# Tuning an antibody against a CsbD family protein

The target is a small bacterial protein of the CsbD family, or possibly one domain of it.

Target sequence: MNWDQIEGRWKQMRGHVKREWGRLTDDDLDEIEGQQEKLVGLVQEAYGVKREEADRQVRNWFDRL

The binder is an antibody Fv, with each chain numbered sequentially.

Starting design: VH: EVKLVESGGGLVKPGGSLKLSCTASGIILSKFSLSWVRQIPEKRLEWVASILRLGRIKYPDSVKGRFTISRDNVRNILYLQMSSLRSEDTALYYCARDRQFDYWGQGTLVTVSS VL: DIVMTQAAFSNPVTLGTSASISCRSTKSLLDSDGVNNLYWYLQKPGQSPQLLIYQVSNRYSGVPDRFSSSGSGTDFTLRISRVEAEDVGVYYCAQSSLAIFTFGGGTKLEIK

Folding the sequences together gives this model.
């Protein structure tokens, strides 16, 4: 699966993202709409982690799809 | 408390343009998703535009390409630029706050008529 | 393209009794997070709409507990126990998906 496919299936995917990162709000999920960089940025903001760590978490989640 | 006030409505000919404003007191608009919703008298409500907290913009197909939502964070004003107006755009236009539309203004009337 | 359908009128009710208003969608509103993004609004005569209930089961701040909502998927019901004169107006359901919104046509609550 690639990120264009995640964006095209965002309605189905947003629940998985919400379960993985419980601090993200419904508003955050609407902002993300399957875009990797927005997900990384909001994970970084919500969890107070460096961008490299947020990126690693997102890639690990993506690899488990 | 929180107050939203729409303005800029009026009579315009088909094909014309109009810019609506929504002024806010008691809140900082940049902290919220903001929307425009219109109502034809005694008919259903129709959502026509949203700008989300971080700037994502959404329109239904009925107005896409003709309407532009924008926000002036310094002046705390929400706008709706309408162009290529049609008779079916005649409605009372509300601004509404947040994802759930928890605050609404009183509306401003737009009439598109020959 | 989700269409929300409501009857234009409720059965007239006697003050102090219960009323029910139905809302139906053409597609399931159950999201992948297990939440139905269905909302209820009231528009009293001469007023702007006001939020009553969000995501089926959550009453908005200040809304009396005699308002409740139920349903999942495609069929939803707003219930008003002990109807009062100030409950007169038009009740709208709405859905949100990917920050796209659609409203039902509204149901007018009438008092006998």
């Amino acid at each position: 699966m690639n990120w264009d496919q995640i964006e095209g299936r965002w309605k189905q995917m947003r629940g998985h993202v919400k379960r993985e990162w419980g601090r993200l709000t419904d508003d955050d999920l609407d902002e993300i709409e399957g875009q990797q960089e927005k997900l990384v940025g909001l994970v970084q903001e919500a969890y107070g982690v460096k961008r490299e760590e947020a990126d690693r978490q997102v890639r690990n989640w993506f690899d488990r799809l | 408390e929180v107050k939203l006030v729409e303005s800029g409505g009026g009579l315009v000919k088909p094909g014309g343009s109009l810019k609506l404003s929504c002024t806010a007191s008691g809140i900082i608009l940049s902290k919220f998703s903001l929307s425009w919703v219109r109502q034809i008298p005694e008919k259903r409500l129709e959502w026509v535009a949203s700008i989300l907290r971080l700037g994502r913009i959404k329109y239904p197909d009925s107005v896409k390409g003709r309407f532009t939502i924008s926000r002036d964070n310094v002046r705390n004003i929400l706008y709706l630029q309408m162009s290529s107006l049609r008779s079916e755009d005649t409605a009372l236009y509300y601004c509404a706050r947040d994802r759930q539309f928890d605050y609404w203004g009183q509306g401003t009337l737009v009439t598109v008529s020959s | 393209d989700i269409v929300m359908t409501q009857a234009a009128f409720s059965n007239p009710v006697t003050l102090g009794t219960s009323a029910s208003i139905s809302c139906r969608s053409t597609k399931s509103l159950l999201d992948s997070d297990g939440v139905n993004n269905l909302y209820w609004y009231l528009q009293k005569p001469g007023q702007s709409p006001q939020l009553l209930i969000y995501q089926v089961s959550n009453r908005y701040s200040g809304v009396p507990d005699r308002f409740s909502s139920s349903g999942s998927g495609t069929d939803f019901t707003l219930r008003i126990s002990r109807v009062e004169a100030e409950d007169v107006g038009v009740y709208y359901c709405a859905q949100s998906s990917l920050a796209i919104f659609t409203f039902g046509g509204g149901t007018k609550l009438e008092i006998k």

The site is mostly helical. It includes a basic patch (K11, R14, R19), an acidic stretch (D26, D27, D28, D30, E31, E33), and a surface formed by K38, G41 and L42. Antibody residues and edits are labelled VH or VL; unlabelled residues are the target's.

All structures and binding effects here come from calculation, with none tested at the bench. Each mutant is built on, and compared with, the current lead, the best design so far.

## 1. VL S32D + L98Y

VL S32, in CDR-L1, hydrogen-bonds to the backbone of K11, Q12 and G15. VL L98, in CDR-L3, rests against K11. What do an acid and an aromatic ring do here?

Prediction: The mutant is much less likely to bind, by the model, and has no reliable pose. Aspartate cannot donate serine's side-chain hydrogen bond, and tyrosine may crowd K11; either could be responsible.

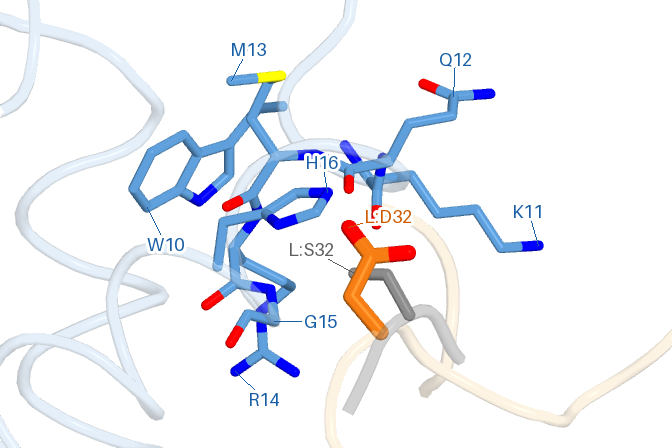
VL S32D is laid onto the earlier pose beside K11, Q12 and G15, with the old side chain gray, the new one orange and target residues blue. Only one of the repeated predictions is pictured each time, with dashes for its possible hydrogen bonds; a bond that most other predictions lack is treated as absent in the text.

## 2. VH R99K + VL S32G + N37K

VH R99, in CDR-H3, forms a salt bridge with D30 and lies near the like-charged R14. VL S32 bonds to the target backbone, and VL N37 grazes R14. How do two lysines and a glycine fare?

Prediction: By the model, binding is less likely, and the pose is uncertain. Losing the serine hydroxyl or adding positive charge near R14 may contribute.

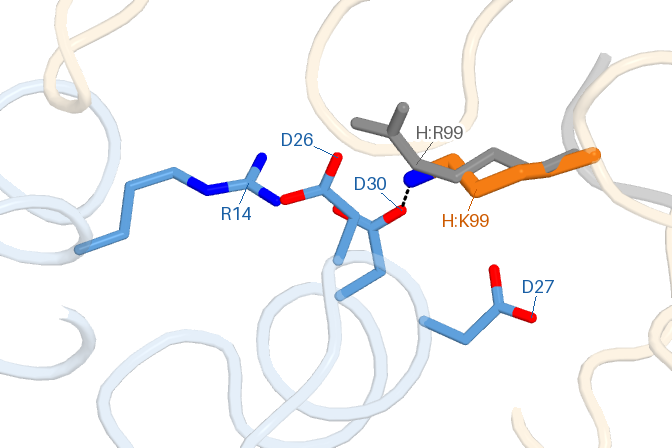
VH R99K is shown with R14, D26, D27 and D30.

## 3. VH D98Q + VL S97D

VH D98 sits near D27, acid beside acid. VL S97 just reaches K11. What follows when one acid is removed and another added?

Prediction: This mutant is more likely to bind, by the model, and becomes the current lead. VL D97 forms a salt bridge with K11, while neutral VH Q98 lightly touches D27 and D30. Better charge matching on both sides is the probable reason.

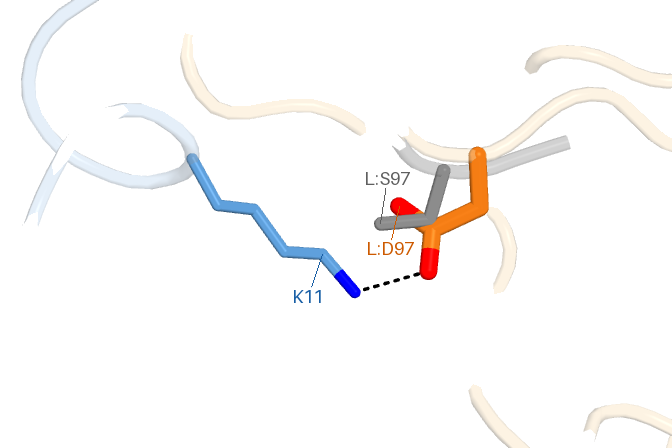
VL S97D is shown with K11.

## 4. VH L52Y + VL V35I

VH L52, in CDR-H2, lies against D30 and E31. VL V35 has no lasting target contact. What does extra bulk do?

Prediction: The model makes binding much less likely. VH Y52 extends its packing to D27, but VH R56 loses its bond to the I32 backbone and VL D31 its salt bridge with R14. These shifts do not clearly explain so large a drop.

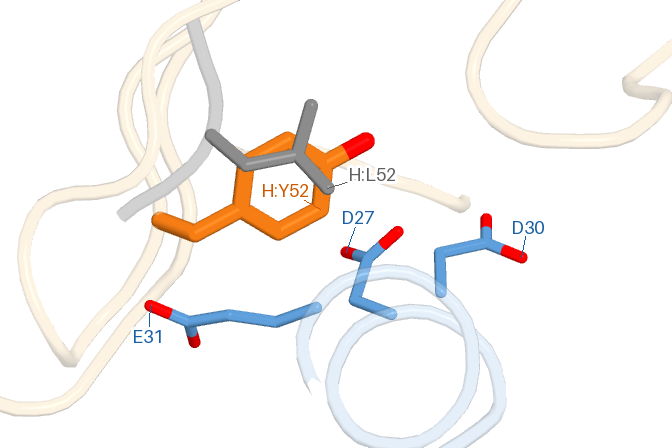
VH L52Y is shown with D27, D30 and E31.

## 5. VH S33A + R56K + K58L + VL L98V

VH S33 brushes D27. VH R56 bonds to the backbone from D30 to I32, lies near K38, and pairs with E33, as does VH K58. VL L98 contacts K11. How does this set compare?

Prediction: It is less likely to bind, by the model. VH A33 packs against D27 and VH K56 still pairs with E33, but VH L58 loses contact and VL V98 leaves K11. The thinner polar network and shorter hydrophobic side chain may both cost something.

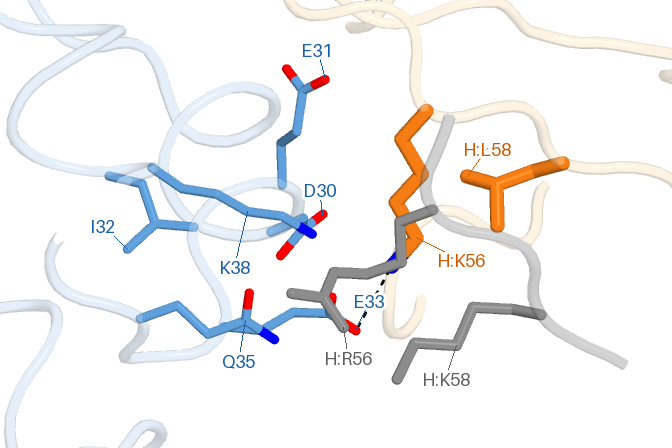
VH R56K + K58L is shown with D30, E31, E33 and K38.

## 6. VH S33A + L52Y + R56G + VL L98M

Again, VH S33 brushes D27, VH L52 covers D30 and E31, VH R56 bonds along D30 to E33 near K38, and VL L98 meets K11. What happens with this combination?

Prediction: By the model, the mutant is more likely to bind, so it becomes the current lead. VH A33 and VH Y52 pack against D27, VH Q98 hydrogen-bonds to it, and VL M98 stays on K11. VH G56 keeps only a backbone bond to E31. Removing arginine may ease repulsion from K38 or make room for the tyrosine, which fared differently in mutant 4.

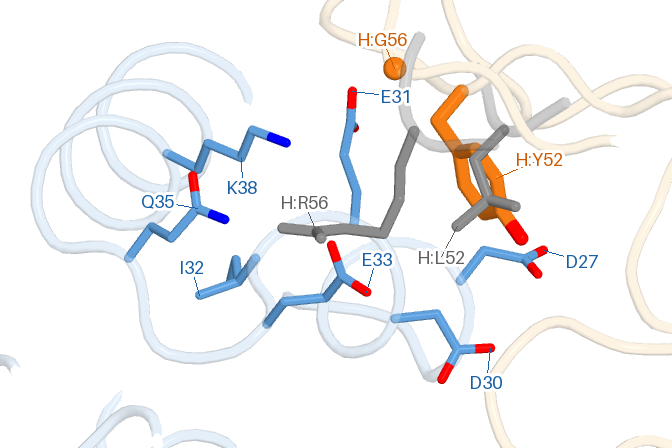
VH R56G + L52Y is shown with D27, D30, E31, E33 and K38.

## 7. VH Y52F + G56E + R99T + VL D33P

VH Y52 spans D27, D30 and E31, and VH G56 bonds to E31. VH R99 pairs with D27 and D30, and VL D33 with K18. What does rearranging these charges do?

Prediction: Binding becomes less likely, by the model. VH F52 retains the packing, VH E56 pairs with K38, and VH T99 hydrogen-bonds to D27, but VL P33 loses contact. The lost K18 salt bridge, or proline's constraint on the loop, may outweigh the gains.

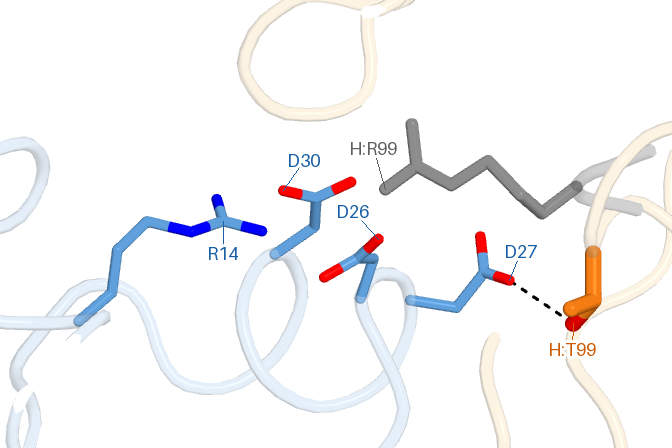
VH R99T is shown with R14, D26, D27 and D30.

## 8. VH Y52R + G56Y + R99H + VL S32R

VH Y52, VH G56 and VH R99 all engage the acidic stretch, while VL S32 now only grazes K11. How do two new arginines and two new rings fare?

Prediction: The model finds no dependable pose and rates the mutant much less likely to bind. VL R32 could repel the basic patch, and VH Y56 may crowd E31.

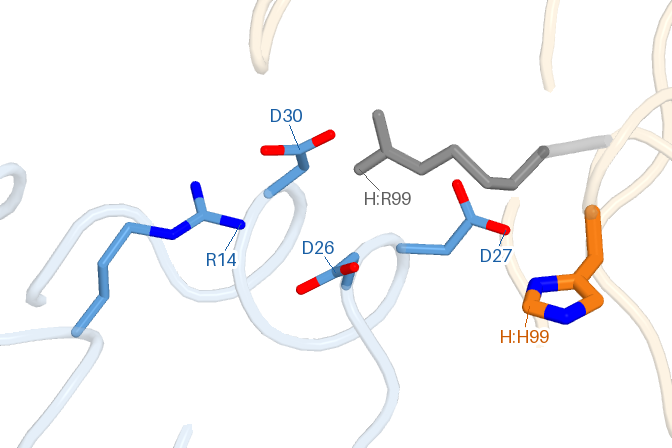
VH R99H is laid onto the earlier pose beside R14, D26, D27 and D30.

## 9. VH A33Y + L54A + R99Y

VH A33, in CDR-H1, sits against D27. VH L54 covers E31, G41 and L42, and VH R99 pairs with D27 and D30. What comes of redistributing the bulk?

Prediction: This mutant is far less likely to bind, by the model, with no settled pose. Two tyrosines may overfill the space around D27, while alanine probably gives up the hydrophobic contact with L42.

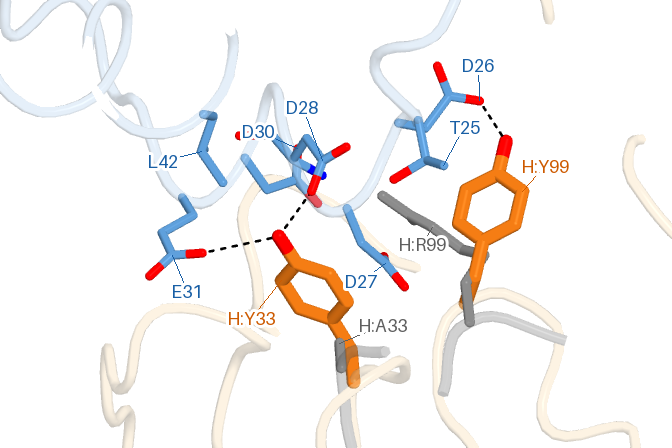
VH R99Y + A33Y is shown with D26, D27, D28 and D30.

## 10. VH G55P + R99V + VL Q55N + A99N

The VH G55 backbone bonds to E31, and VH R99 pairs with D27 and D30. VL Q55 skims D26, and VL A99 lies against D30. What is the combined effect?

Prediction: By the model, binding is much less likely and the pose unresolved. Proline lacks a backbone NH and restricts the turn, so it may disrupt the hold on E31, though the other edits could also matter.

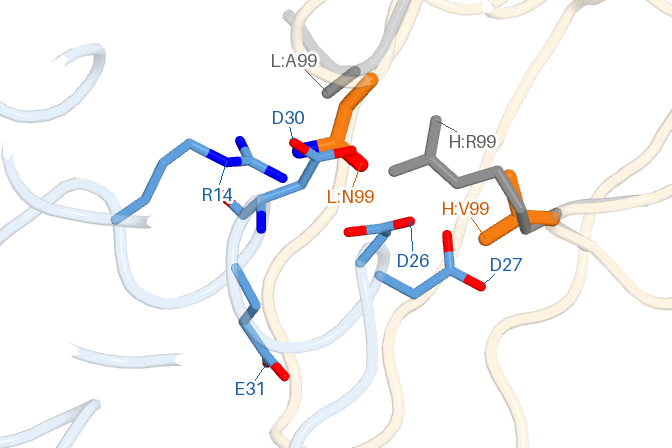
VH R99V + VL A99N is laid onto the earlier pose beside R14, D26, D27 and D30.

## 11. VH K31Q + R99E

VH K31 makes no lasting contact. VH R99 pairs with D27 and D30 but lies close to R14. What does a charge reversal do?

Prediction: The mutant is more likely to bind, by the model, and takes over as the current lead. VH Q31 remains out of contact, VH E99 only brushes D27, and VL M98 gains packing against R14. Relief of repulsion from R14 may contribute, but the contacts explain little, and both edits lower the antibody's positive charge. The arginine's salt bridges appear dispensable.

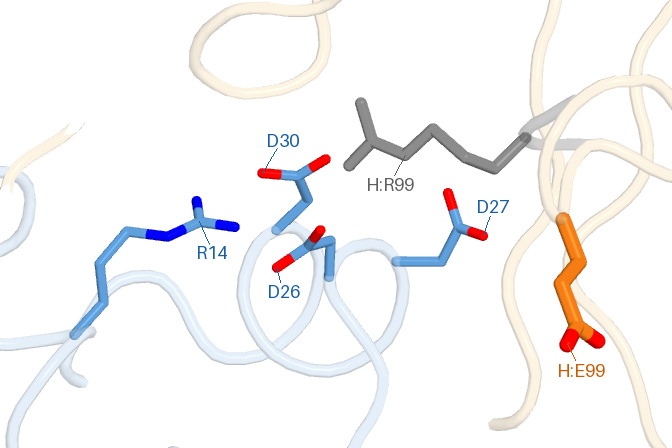
VH R99E is shown with R14, D26, D27 and D30.

## 12. VL K27T + F101M

VL K27 lies near the like-charged K11, and VL F101 lightly touches D27. How do these peripheral edits play out?

Prediction: The model rates binding much less likely. Neither new residue holds a contact, and VL M98 slips off R14. The phenylalanine may support the shape of CDR-L3, since direct contacts hardly account for the drop.

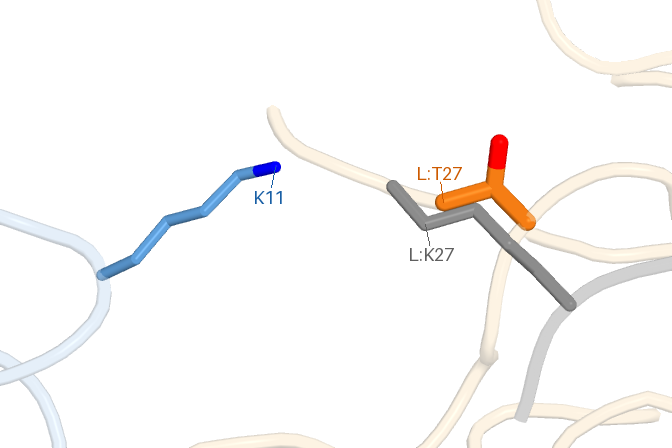
VL K27T is shown with K11.

## 13. VH Y52L + G55Q

VH Y52 covers D27, D30 and E31, and VH G55 bonds to E31 through its backbone. What if leucine returns and the glycine gains a side chain?

Prediction: The result is far less likely to bind, by the model. VH L52 reaches only E31, although VH Q55 keeps the backbone bond. The salt bridges from VH K58 to E33 and VL D97 to K11 disappear. Reduced packing or a strained turn may shift the whole interface.

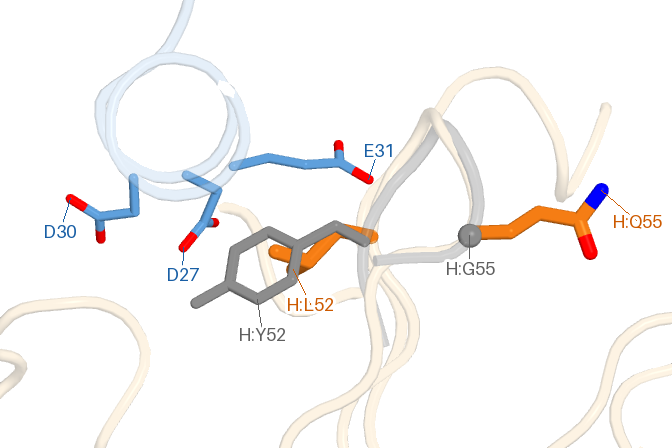
VH Y52L + G55Q is shown with D27, D30 and E31.

## 14. VH F32N + G56S + VL A99G

VH F32 has no steady contact, and VH G56 offers only its backbone to E31. VL A99 packs against D30 and bonds to it through the backbone. How do three small residues fare?

Prediction: By the model, this mutant is more likely to bind, and it becomes the current lead. VH S56 adds hydrogen bonds to E31 and K38, VL G99 keeps the D30 bond, and VH N32 stays out of contact. VH K58 also gains a bond to the D30 backbone. A hydroxyl can both donate and accept hydrogen bonds, which plausibly suits a spot between an acid and a base, though no edit is tested alone.

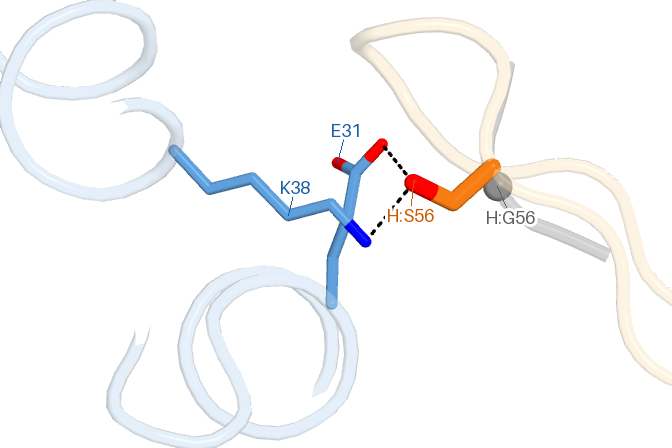
VH G56S is shown with E31 and K38.

## 15. VH A33R + Y52N + L54R + S56R

VH A33 and VH Y52 pack against D27, VH L54 lies across E31, K38, G41 and L42, and VH S56 links E31 and K38. What do three arginines and an asparagine bring?

Prediction: Binding is much less likely, by the model, and no convincing pose emerges. Despite the nearby acids, the arginines may be too large or repel K38, and the aromatic packing is removed.

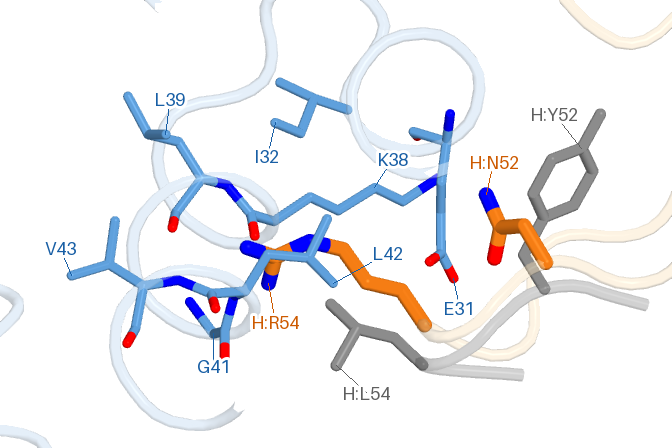
VH L54R + Y52N is laid onto the earlier pose beside E31, K38, G41 and L42.

## 16. VH S56Y + VL S32R + D33L + G99V

VH S56 bonds to E31 and K38. VL S32 grazes K11 and Q12, VL D33 now pairs with R19, and the VL G99 backbone bonds to D30. What happens when all four grow?

Prediction: The mutant is much less likely to bind, by the model, and lacks a trustworthy pose. Crowding is plausible, as is a charge mismatch: CDR-L1 loses an acid and gains a base while facing the basic patch.

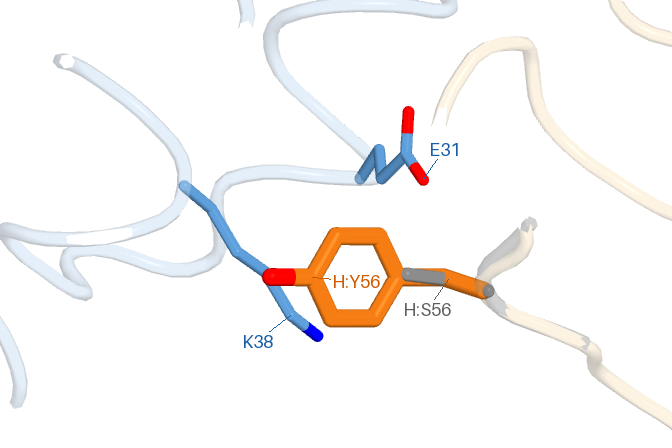
VH S56Y is laid onto the earlier pose beside E31 and K38.

## 17. VH N32Y + VL V56A

Neither VH N32 nor VL V56, in CDR-L2, holds a target contact. What does resizing them do?

Prediction: By the model, the mutant is about as likely to bind as the current lead, which stays. Both new residues remain clear of the target, probably explaining the tolerance.

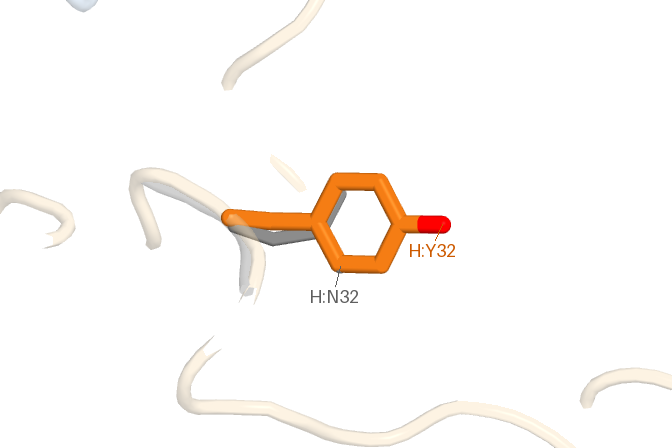
VH N32Y is shown, with no target residue close enough to draw.

## 18. VH S56N + VL D97Y

VH S56 hydrogen-bonds to E31 and K38, and VL D97 forms a salt bridge with K11. How do other polar side chains compare?

Prediction: The model makes this mutant less likely to bind. VH N56 keeps E31 but loses K38. VL Y97 packs against K11 and hydrogen-bonds to it, without the charge pairing. Weaker engagement of these lysines is the likely cause.

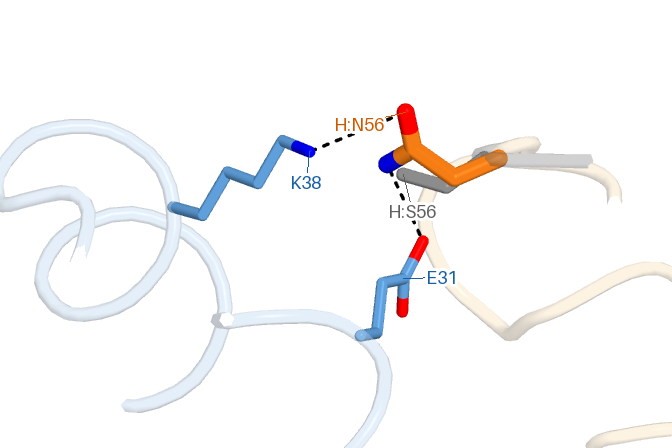
VH S56N is shown with E31 and K38.

## What this target wants

Mutant 14 is the best overall. By the model, it is much more likely to bind than the starting design, and its predicted interface is confident. It carries VH K31Q + F32N + S33A + L52Y + R56S + D98Q + R99E and VL S97D + L98M + A99G.

Final design: VH: EVKLVESGGGLVKPGGSLKLSCTASGIILSQNALSWVRQIPEKRLEWVASIYRLGSIKYPDSVKGRFTISRDNVRNILYLQMSSLRSEDTALYYCARQEQFDYWGQGTLVTVSS VL: DIVMTQAAFSNPVTLGTSASISCRSTKSLLDSDGVNNLYWYLQKPGQSPQLLIYQVSNRYSGVPDRFSSSGSGTDFTLRISRVEAEDVGVYYCAQSDMGIFTFGGGTKLEIK

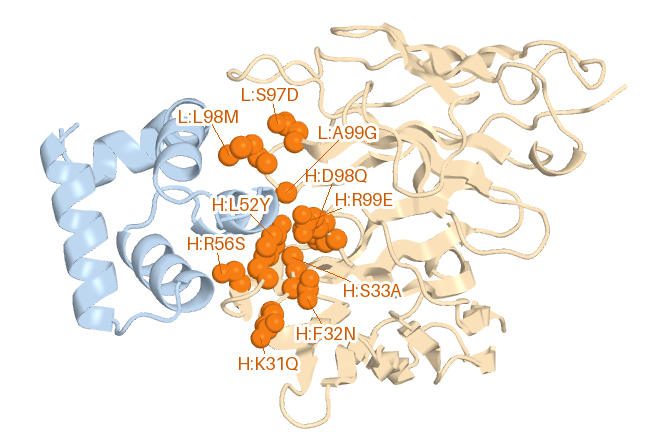
The whole final complex is shown with the target pale blue, the binder pale orange and side chains that differ from the start as orange spheres.

The predictions favor a CDR-H2 that holds E31 through the backbone of VH 53 to 56. Around it they favor an aromatic ring at VH 52 over D27, D30 and E31, leucine at VH 54 against L42, glycine at VH 55, and a small hydroxyl at VH 56 between E31 and K38. Bases at VH 53 and VH 58 pair with D28 and E33. Beside D27, the preferred set is small VH A33, neutral VH Q98 and VH E99, which bonds through its backbone.

In VL, the predictions favor acids at positions 33 and 97 facing R19 and K11, a flexible hydrophobic residue at 98 across W10, K11 and R14, and glycine at 99 beside D30.

Because every mutant combines edits, the cautions are inferences. The predictions argue against added positive charge facing the basic patch, bulky residues at VH 33 or VH 56, and replacing VH L54, VH G55 or VL F101. They also suggest that the acidic stretch is better served by close packing and hydrogen bonds than by more arginines.